User: The target is the rhodanese domain of tRNA 2-selenouridine synthase from Salmonella typhimurium.

Target sequence: LLADTPLIDVRAPIEFEQGAMPGAINLPLMMDDERAAVGTCYKRQGADAALALGHRLVCGDIRQQRLEAWKAAYQRFPNGYLCCARGGQRSHIVQRWLQETGIDCPLIEGGYKALRQTAIQATW

Starting minibinder: QSMREFMEINIFTTEQIFLYQEDELRKALRRGDSQEDVQEIRGYMRGIFALMMKQRREFREFMRNQ

Structure prediction before any mutation:
Amino acid sequence: LLADTPLIDVRAPIEFEQGAMPGAINLPLMMDDERAAVGTCYKRQGADAALALGHRLVCGDIRQQRLEAWKAAYQRFPNGYLCCARGGQRSHIVQRWLQETGIDCPLIEGGYKALRQTAIQATW
Amino acid sequence: QSMREFMEINIFTTEQIFLYQEDELRKALRRGDSQEDVQEIRGYMRGIFALMMKQRREFREFMRNQ
Repeated sequence: LLADTPLIDVRAPIEFEQGAMPGAINLPLMMDDERAAVGTCYKRQGADAALALGHRLVCGDIRQQRLEAWKAAYQRFPNGYLCCARGGQRSHIVQRWLQETGIDCPLIEGGYKALRQTAIQATW
Repeated sequence: QSMREFMEINIFTTEQIFLYQEDELRKALRRGDSQEDVQEIRGYMRGIFALMMKQRREFREFMRNQ
């Protein structure tokens, strides 16, 4: 990855603080307190309630605010890449939402873990 | 909006719940919480993992039929 081609990391802030590629920008799909809210909701009210809360947290006005942040980051760094750890769903959601606005932002397959493994292999 | 988006958000939310329970388990073990409390968290993790696997299977089948 080129130094002037930043990674857009959509992981939660606590995940980003535990380790990120240098120069990555953290623009989370779900914030730490939102992750705690769905986890607590699952325990107290079950899966259906927690899923409904998850939809509420990533849709509506909150979604629009996050979309504007991602759009601004892409316009500033049009060769940027989206990443996340585990599963990659967060990156695919953000990529699709950007595509709906006419922006094609490429993904890093495997997210942060794949980039970290490549960096480790390069130092061997 | 779309069925794909609906299913993806479900899978995403389930993953975040699992990660939250992992953090809770780690904290409970560090604190030395009782076996009862630790097993409760593990129960939540087993349930959410089973749901996640079901959701991923259903999503794969949905995408195959598009």

Advisor: All structures and effects described here come from computational prediction and may not reflect real binding.

User: Does I17Y give stronger binding than the starting design?

Advisor: No, predicted binding weakens sharply. The binder's Ile17 rests against the target's Val38, Gly39 and Tyr42, while the tyrosine variant has no reliable placement. The ring is probably too bulky there.

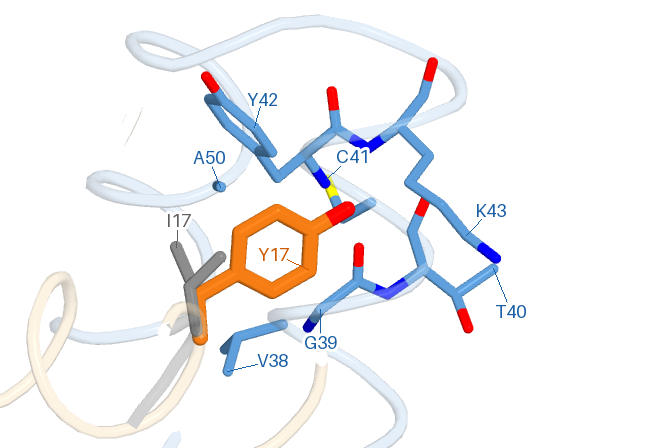
I17Y overlaid on the earlier complex near target Val38, Gly39 and Tyr42, with the old side chain gray, the new orange and the target blue. Throughout, dashed lines are the polar contacts of just the one model drawn; the text goes by what most predictions agree on, which may be fewer bonds.

User: Would N10S/T13Y be worth keeping?

Advisor: No, predicted binding declines steeply. The binder's Asn10 hydrogen-bonds to target His55, and its Thr13 fits against target Val38, Leu51 and Gly54. No dependable complex emerges after mutation. Serine may fall short or tyrosine may crowd the site, but their effects cannot be separated.

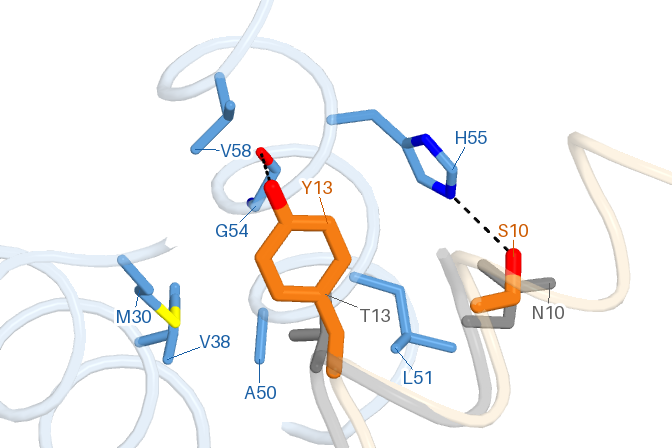
N10S/T13Y with target Val38, Leu51, Gly54 and His55.

User: Is complex formation favoured or disfavoured by I17H?

Advisor: Strongly disfavoured in the prediction, with no convincing bound arrangement. Histidine's flat, polar ring seems a poor substitute for isoleucine's branched hydrocarbon against target Val38 and Tyr42.

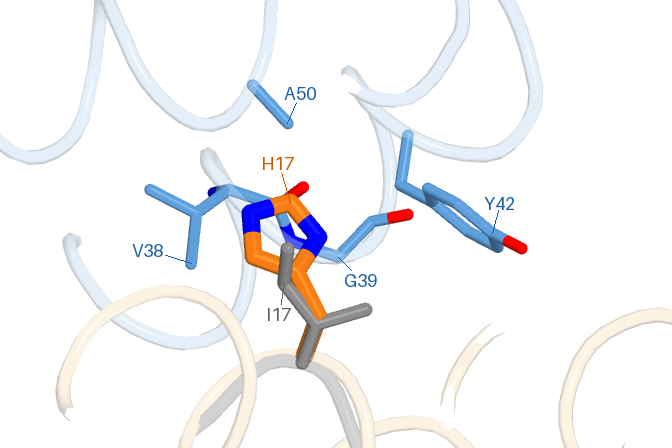
I17H overlaid near target Val38, Gly39 and Tyr42.

User: How does Q55L look for binding?

Advisor: Very poor: modelled binding deteriorates greatly. The binder's Gln55 only grazes target Leu51, and leucine makes no lasting contact. Elsewhere, hydrogen bonds to target Trp97 and Tyr42 disappear while a salt bridge to target Arg63 forms, so the damage may be indirect.

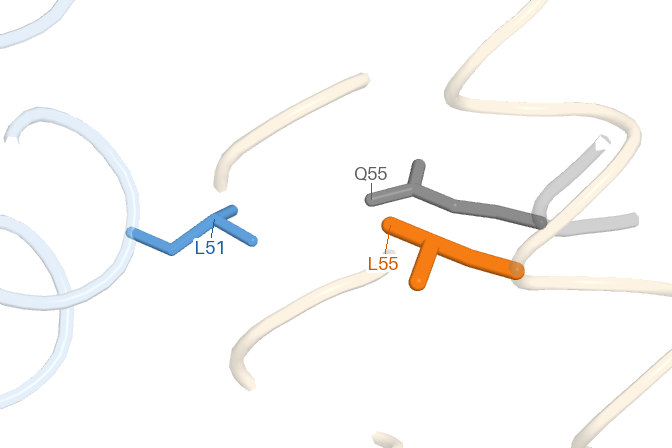
Q55L beside target Leu51.

User: What does Q21W do to affinity?

Advisor: It raises predicted affinity greatly. The binder's Gln21 touches only target Lys43. Tryptophan keeps that contact, lies against target Gly39 and hydrogen-bonds to its backbone. Glycine leaves the backbone exposed, which probably suits a broad ring carrying a hydrogen-bond donor. Q21W is carried forward.

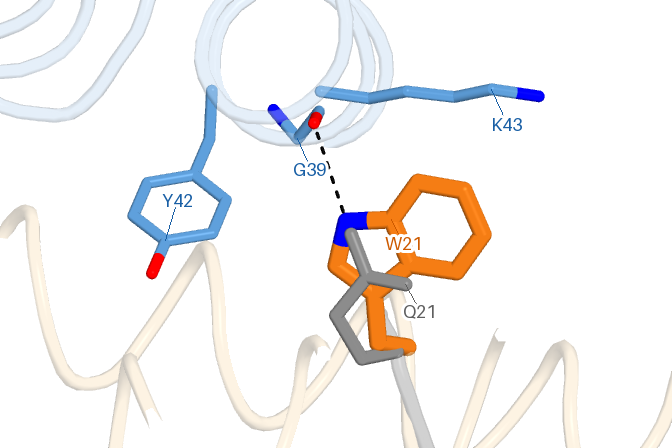
Q21W with target Gly39 and Lys43.

User: Would swapping the best design so far for its F6Y/R26T variant improve our hit?

Advisor: No, it is a lateral change in the prediction, so it is not kept. Either ring at binder position 6 leans on target His55, and neither residue at 26 engages the target consistently.

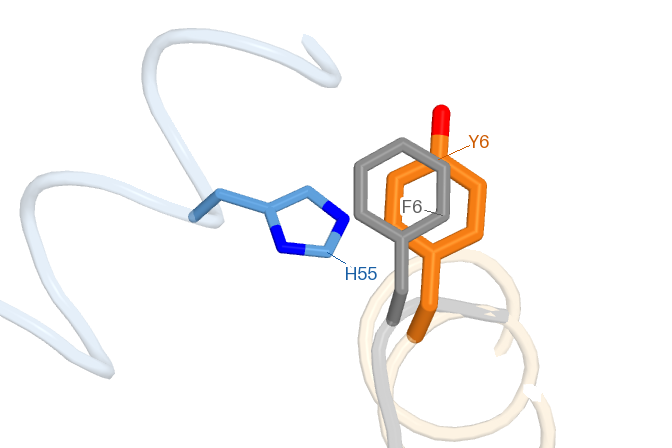
F6Y beside target His55.

User: Does Y20F strengthen binding?

Advisor: No, predicted binding stays about level. Like the binder's Tyr20, phenylalanine covers target Ala36, Gly39 and Thr40, though it loses touch with Arg35. The hydroxyl appears dispensable, but tyrosine stays.

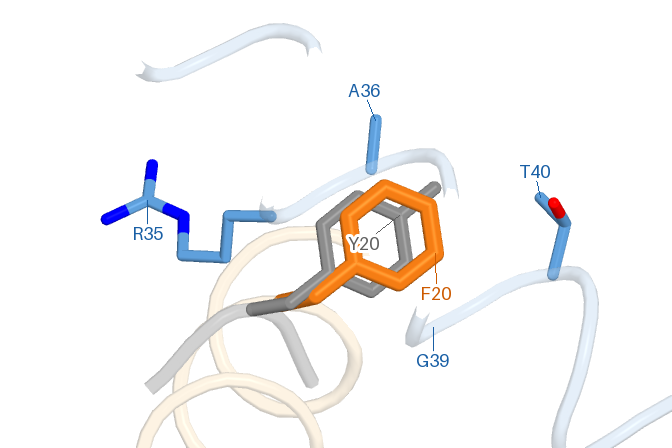
Y20F with target Arg35, Ala36, Gly39 and Thr40.

User: Would I9N be worth adopting?

Advisor: No, predicted binding declines. The binder's Ile9 contacts target His55 and Val58, whereas asparagine keeps only His55. Binder Glu5 also lets go of target Trp97. A polar amide probably suits this greasy patch less well.

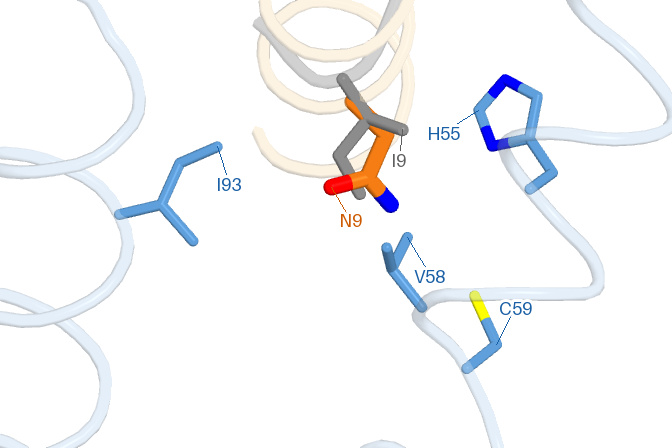
I9N with target His55 and Val58.

User: Is complex formation favoured by E5Y/Q55F?

Advisor: It is disfavoured in the model. The binder's Glu5 forms a salt bridge with target Arg96 and a hydrogen bond with Trp97. Tyrosine gives up both to lie against target Cys59 and Trp97, while binder Phe55 settles on target Leu51. The added packing may not repay the lost polar bonds, though either mutation could be responsible.

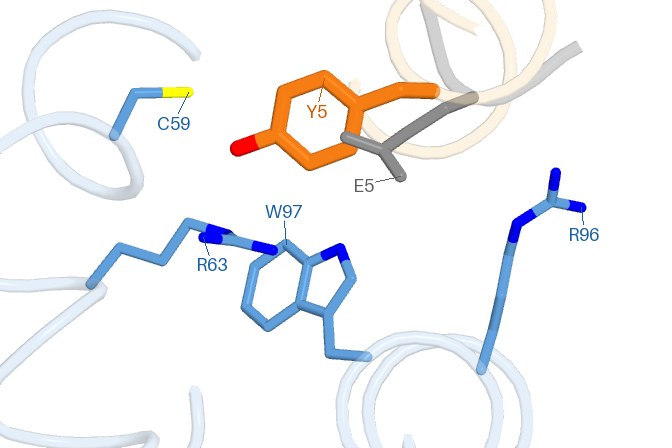
E5Y with target Cys59, Arg96 and Trp97.

User: How does Y20R look?

Advisor: Very poor: predicted binding falls heavily, and the binder finds no reliable position. Arginine removes the ring covering target Ala36, Gly39 and Thr40 and puts positive charge near target Arg35. Both could hurt.

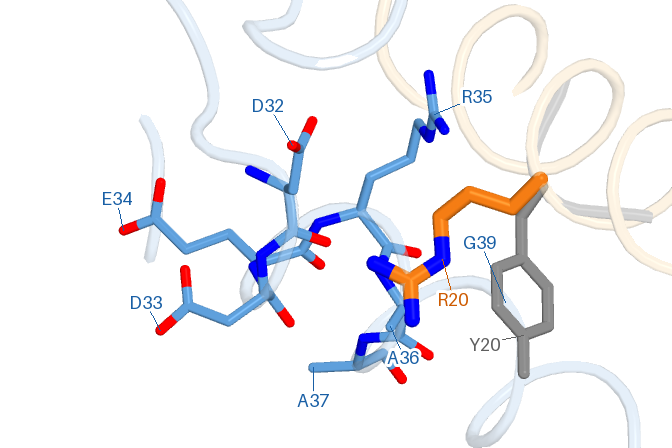
Y20R overlaid near target Arg35, Ala36 and Gly39.

User: What does F12M/G47P do to affinity?

Advisor: It raises predicted affinity. The binder's Met12 keeps phenylalanine's contacts with target Leu29, Met30 and Val58, dropping Arg90. Binder position 47 only brushes target Tyr42, before and after. Binder Arg4 gains a salt bridge to target Glu100, and binder Glu5 shifts from target Arg96 and Trp97 to Arg63. Flexible methionine may fit the hydrophobic patch better, but neither mutation can be credited alone. Both are carried forward.

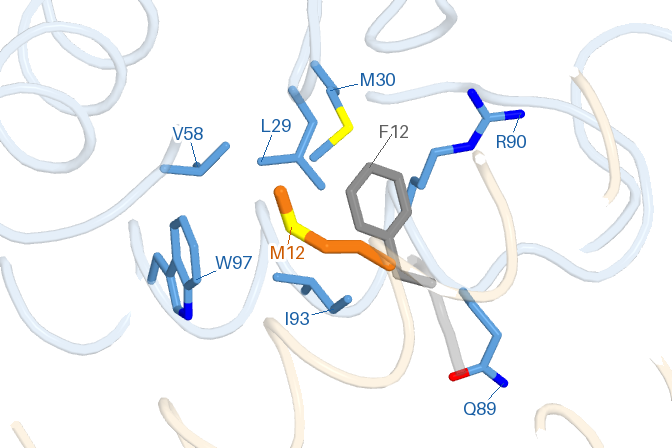
F12M with target Leu29, Met30, Val58 and Arg90.

User: Would the E8D/L19P variant improve on the best design so far?

Advisor: No, it is a major predicted setback, with no credible complex. The binder's Glu8 touches target Ile93, pairs with Arg96 and hydrogen-bonds to Trp97, while binder Leu19 is peripheral. Aspartate may be too short, or proline may disrupt the binder's first helix.

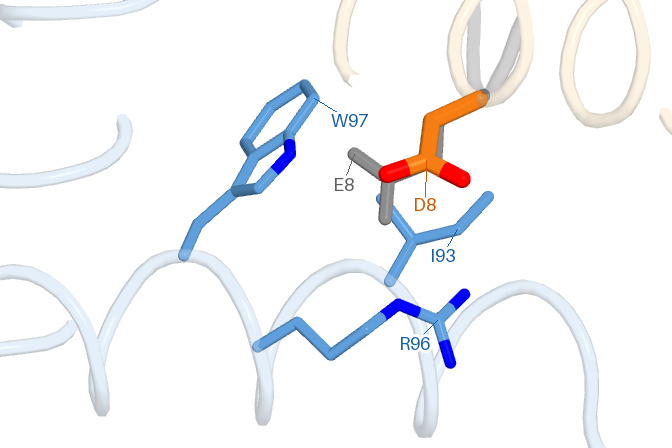
E8D overlaid near target Ile93, Arg96 and Trp97.

User: Does M12L/Y20I bring stronger binding?

Advisor: No, predicted binding is far weaker, and the placement becomes uncertain. The binder's Met12 contacts target Leu29, Met30 and Val58, and its Tyr20 covers target Ala36, Gly39 and Thr40. Both replacements are hydrophobic, so their branched shapes may be the problem, at either site or both.

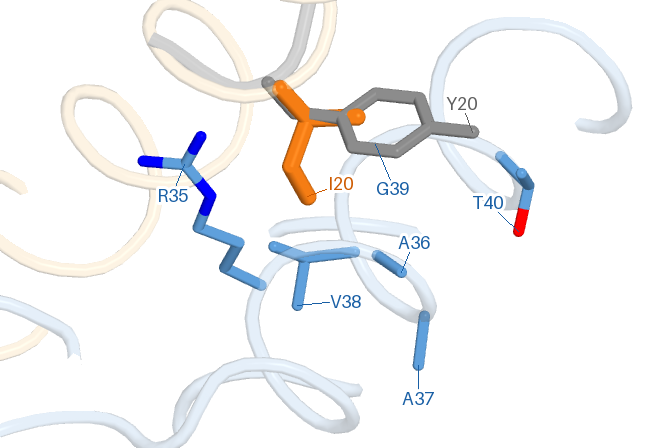
Y20I overlaid near target Arg35, Ala36, Gly39 and Thr40.

User: Would E40M be worth keeping?

Advisor: No, predicted binding drops sharply, leaving no trustworthy complex. The binder's Glu40 only skims target Lys43. Losing charge attraction could matter, but so slight a contact does not explain the result.

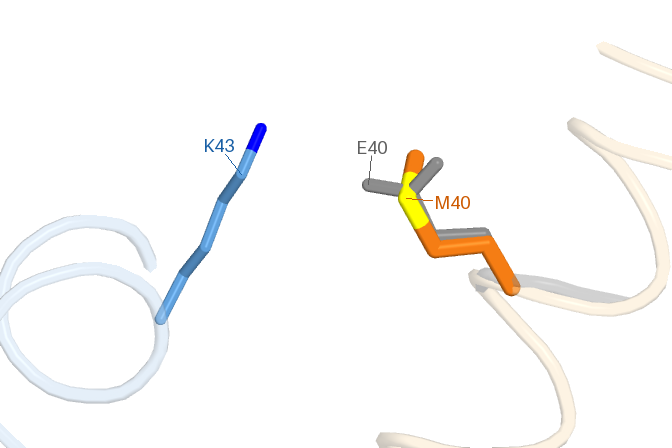
E40M overlaid near target Lys43.

User: Is complex formation favoured or disfavoured by I9Q?

Advisor: Strongly disfavoured in the model. The binder's Ile9 now sits against target His55 and Trp97, and with glutamine no settled arrangement is found. As with asparagine, an amide seems unable to replace hydrophobic packing here.

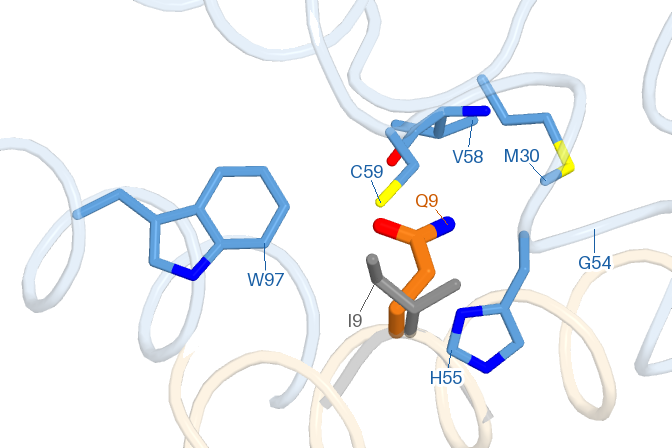
I9Q overlaid near target His55, Val58 and Trp97.

User: How does E8V look for binding?

Advisor: Very poor: predicted binding deteriorates greatly. Valine touches target Gln89 and Ile93 but cannot make the binder Glu8's salt bridge to target Arg96 or hydrogen bond to Trp97. Binder Arg4 also loses target Glu100. This site appears to need glutamate's charge and reach.

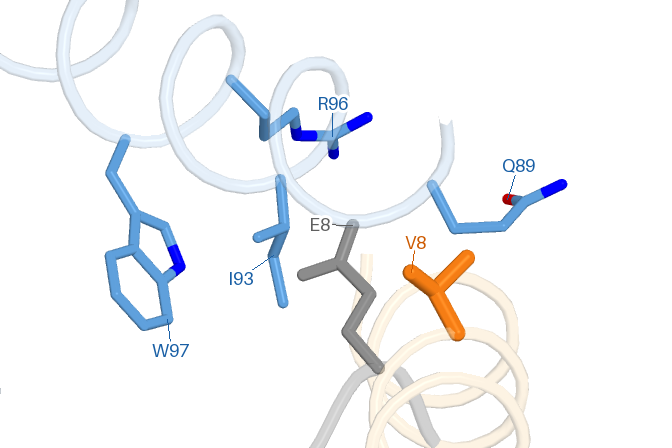
E8V with target Gln89, Ile93, Arg96 and Trp97.

User: What does Q16A do to affinity?

Advisor: It raises predicted affinity. Alanine keeps the binder Gln16's contacts with target Met30 and Arg35 but loses its hydrogen bond to Arg90, and binder Asp23 loses its salt bridge to target Arg35. The contacts do not explain the gain, though a small, helix-favouring residue may sit more comfortably. Q16A is carried forward.

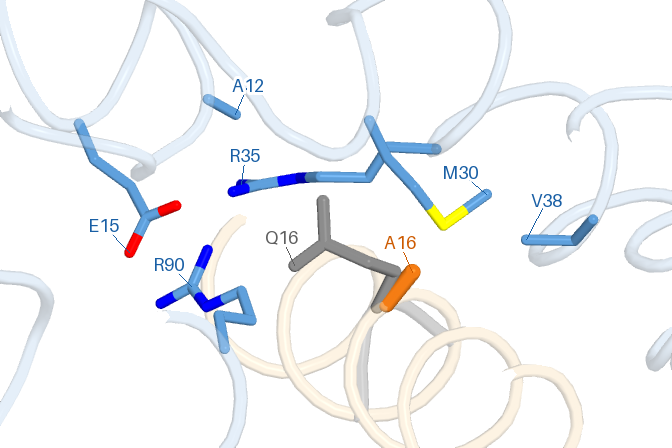
Q16A with target Met30, Arg35 and Arg90.

User: Would switching to the I17F/F59Y variant improve our hit?

Advisor: No, it is a large predicted setback. Compared with isoleucine, the binder's Phe17 keeps target Val38 and Tyr42 but trades Gly39 for Ala50 and Leu51. Binder Tyr59 hydrogen-bonds to target Arg96, where phenylalanine simply rested. The earlier rings at 17 make that position the likelier cause, though this pair cannot establish it.

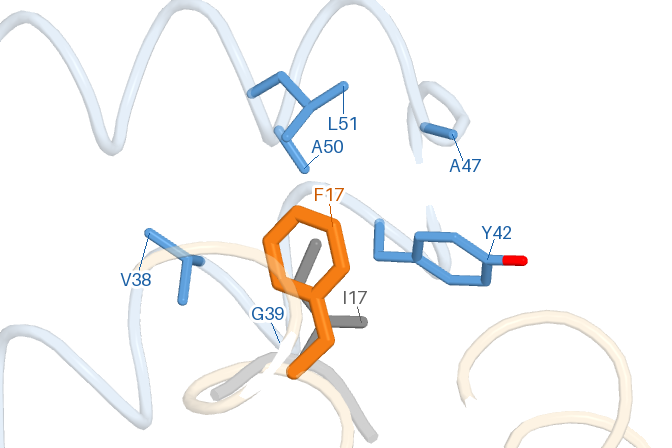
I17F with target Val38, Gly39, Tyr42, Ala50 and Leu51.

User: Which design is best overall, and what does this target want?

Advisor: The best carries F12M/Q16A/Q21W/G47P and is predicted to bind far better than the start.

Its sequence: QSMREFMEINIMTTEAIFLYWEDELRKALRRGDSQEDVQEIRGYMRPIFALMMKQRREFREFMRNQ

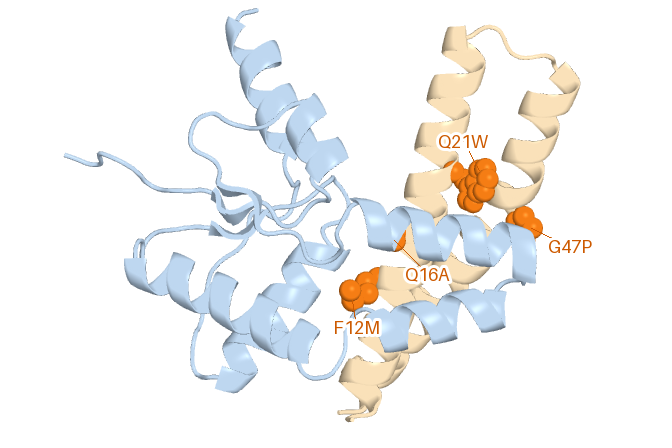
The final complex, with the target pale blue, the binder pale orange and the changed side chains as orange spheres.

The binder's first helix carries most of the interface. Along it, the predictions favor isoleucine at 9, against target His55 and Trp97, and at 17, against target Val38, Gly39 and Tyr42. They favor tyrosine or phenylalanine at 20 and tryptophan at 21, covering the target's surface around Gly39. Alanine suits binder position 16, and methionine at 12 suits the target's Leu29, Met30 and Val58 patch, although its benefit appears only together with Pro47.

Among polar binder residues, the predictions favor keeping Glu8 for target Arg96 and Trp97 and, less certainly, Asn10 and Thr13. They argue against rings at 17, amides at 9, arginine at 20 and valine at 8. Even lightly engaged binder residues deserve caution, since hydrophobic replacements for Glu40 and Gln55 also weaken predicted binding.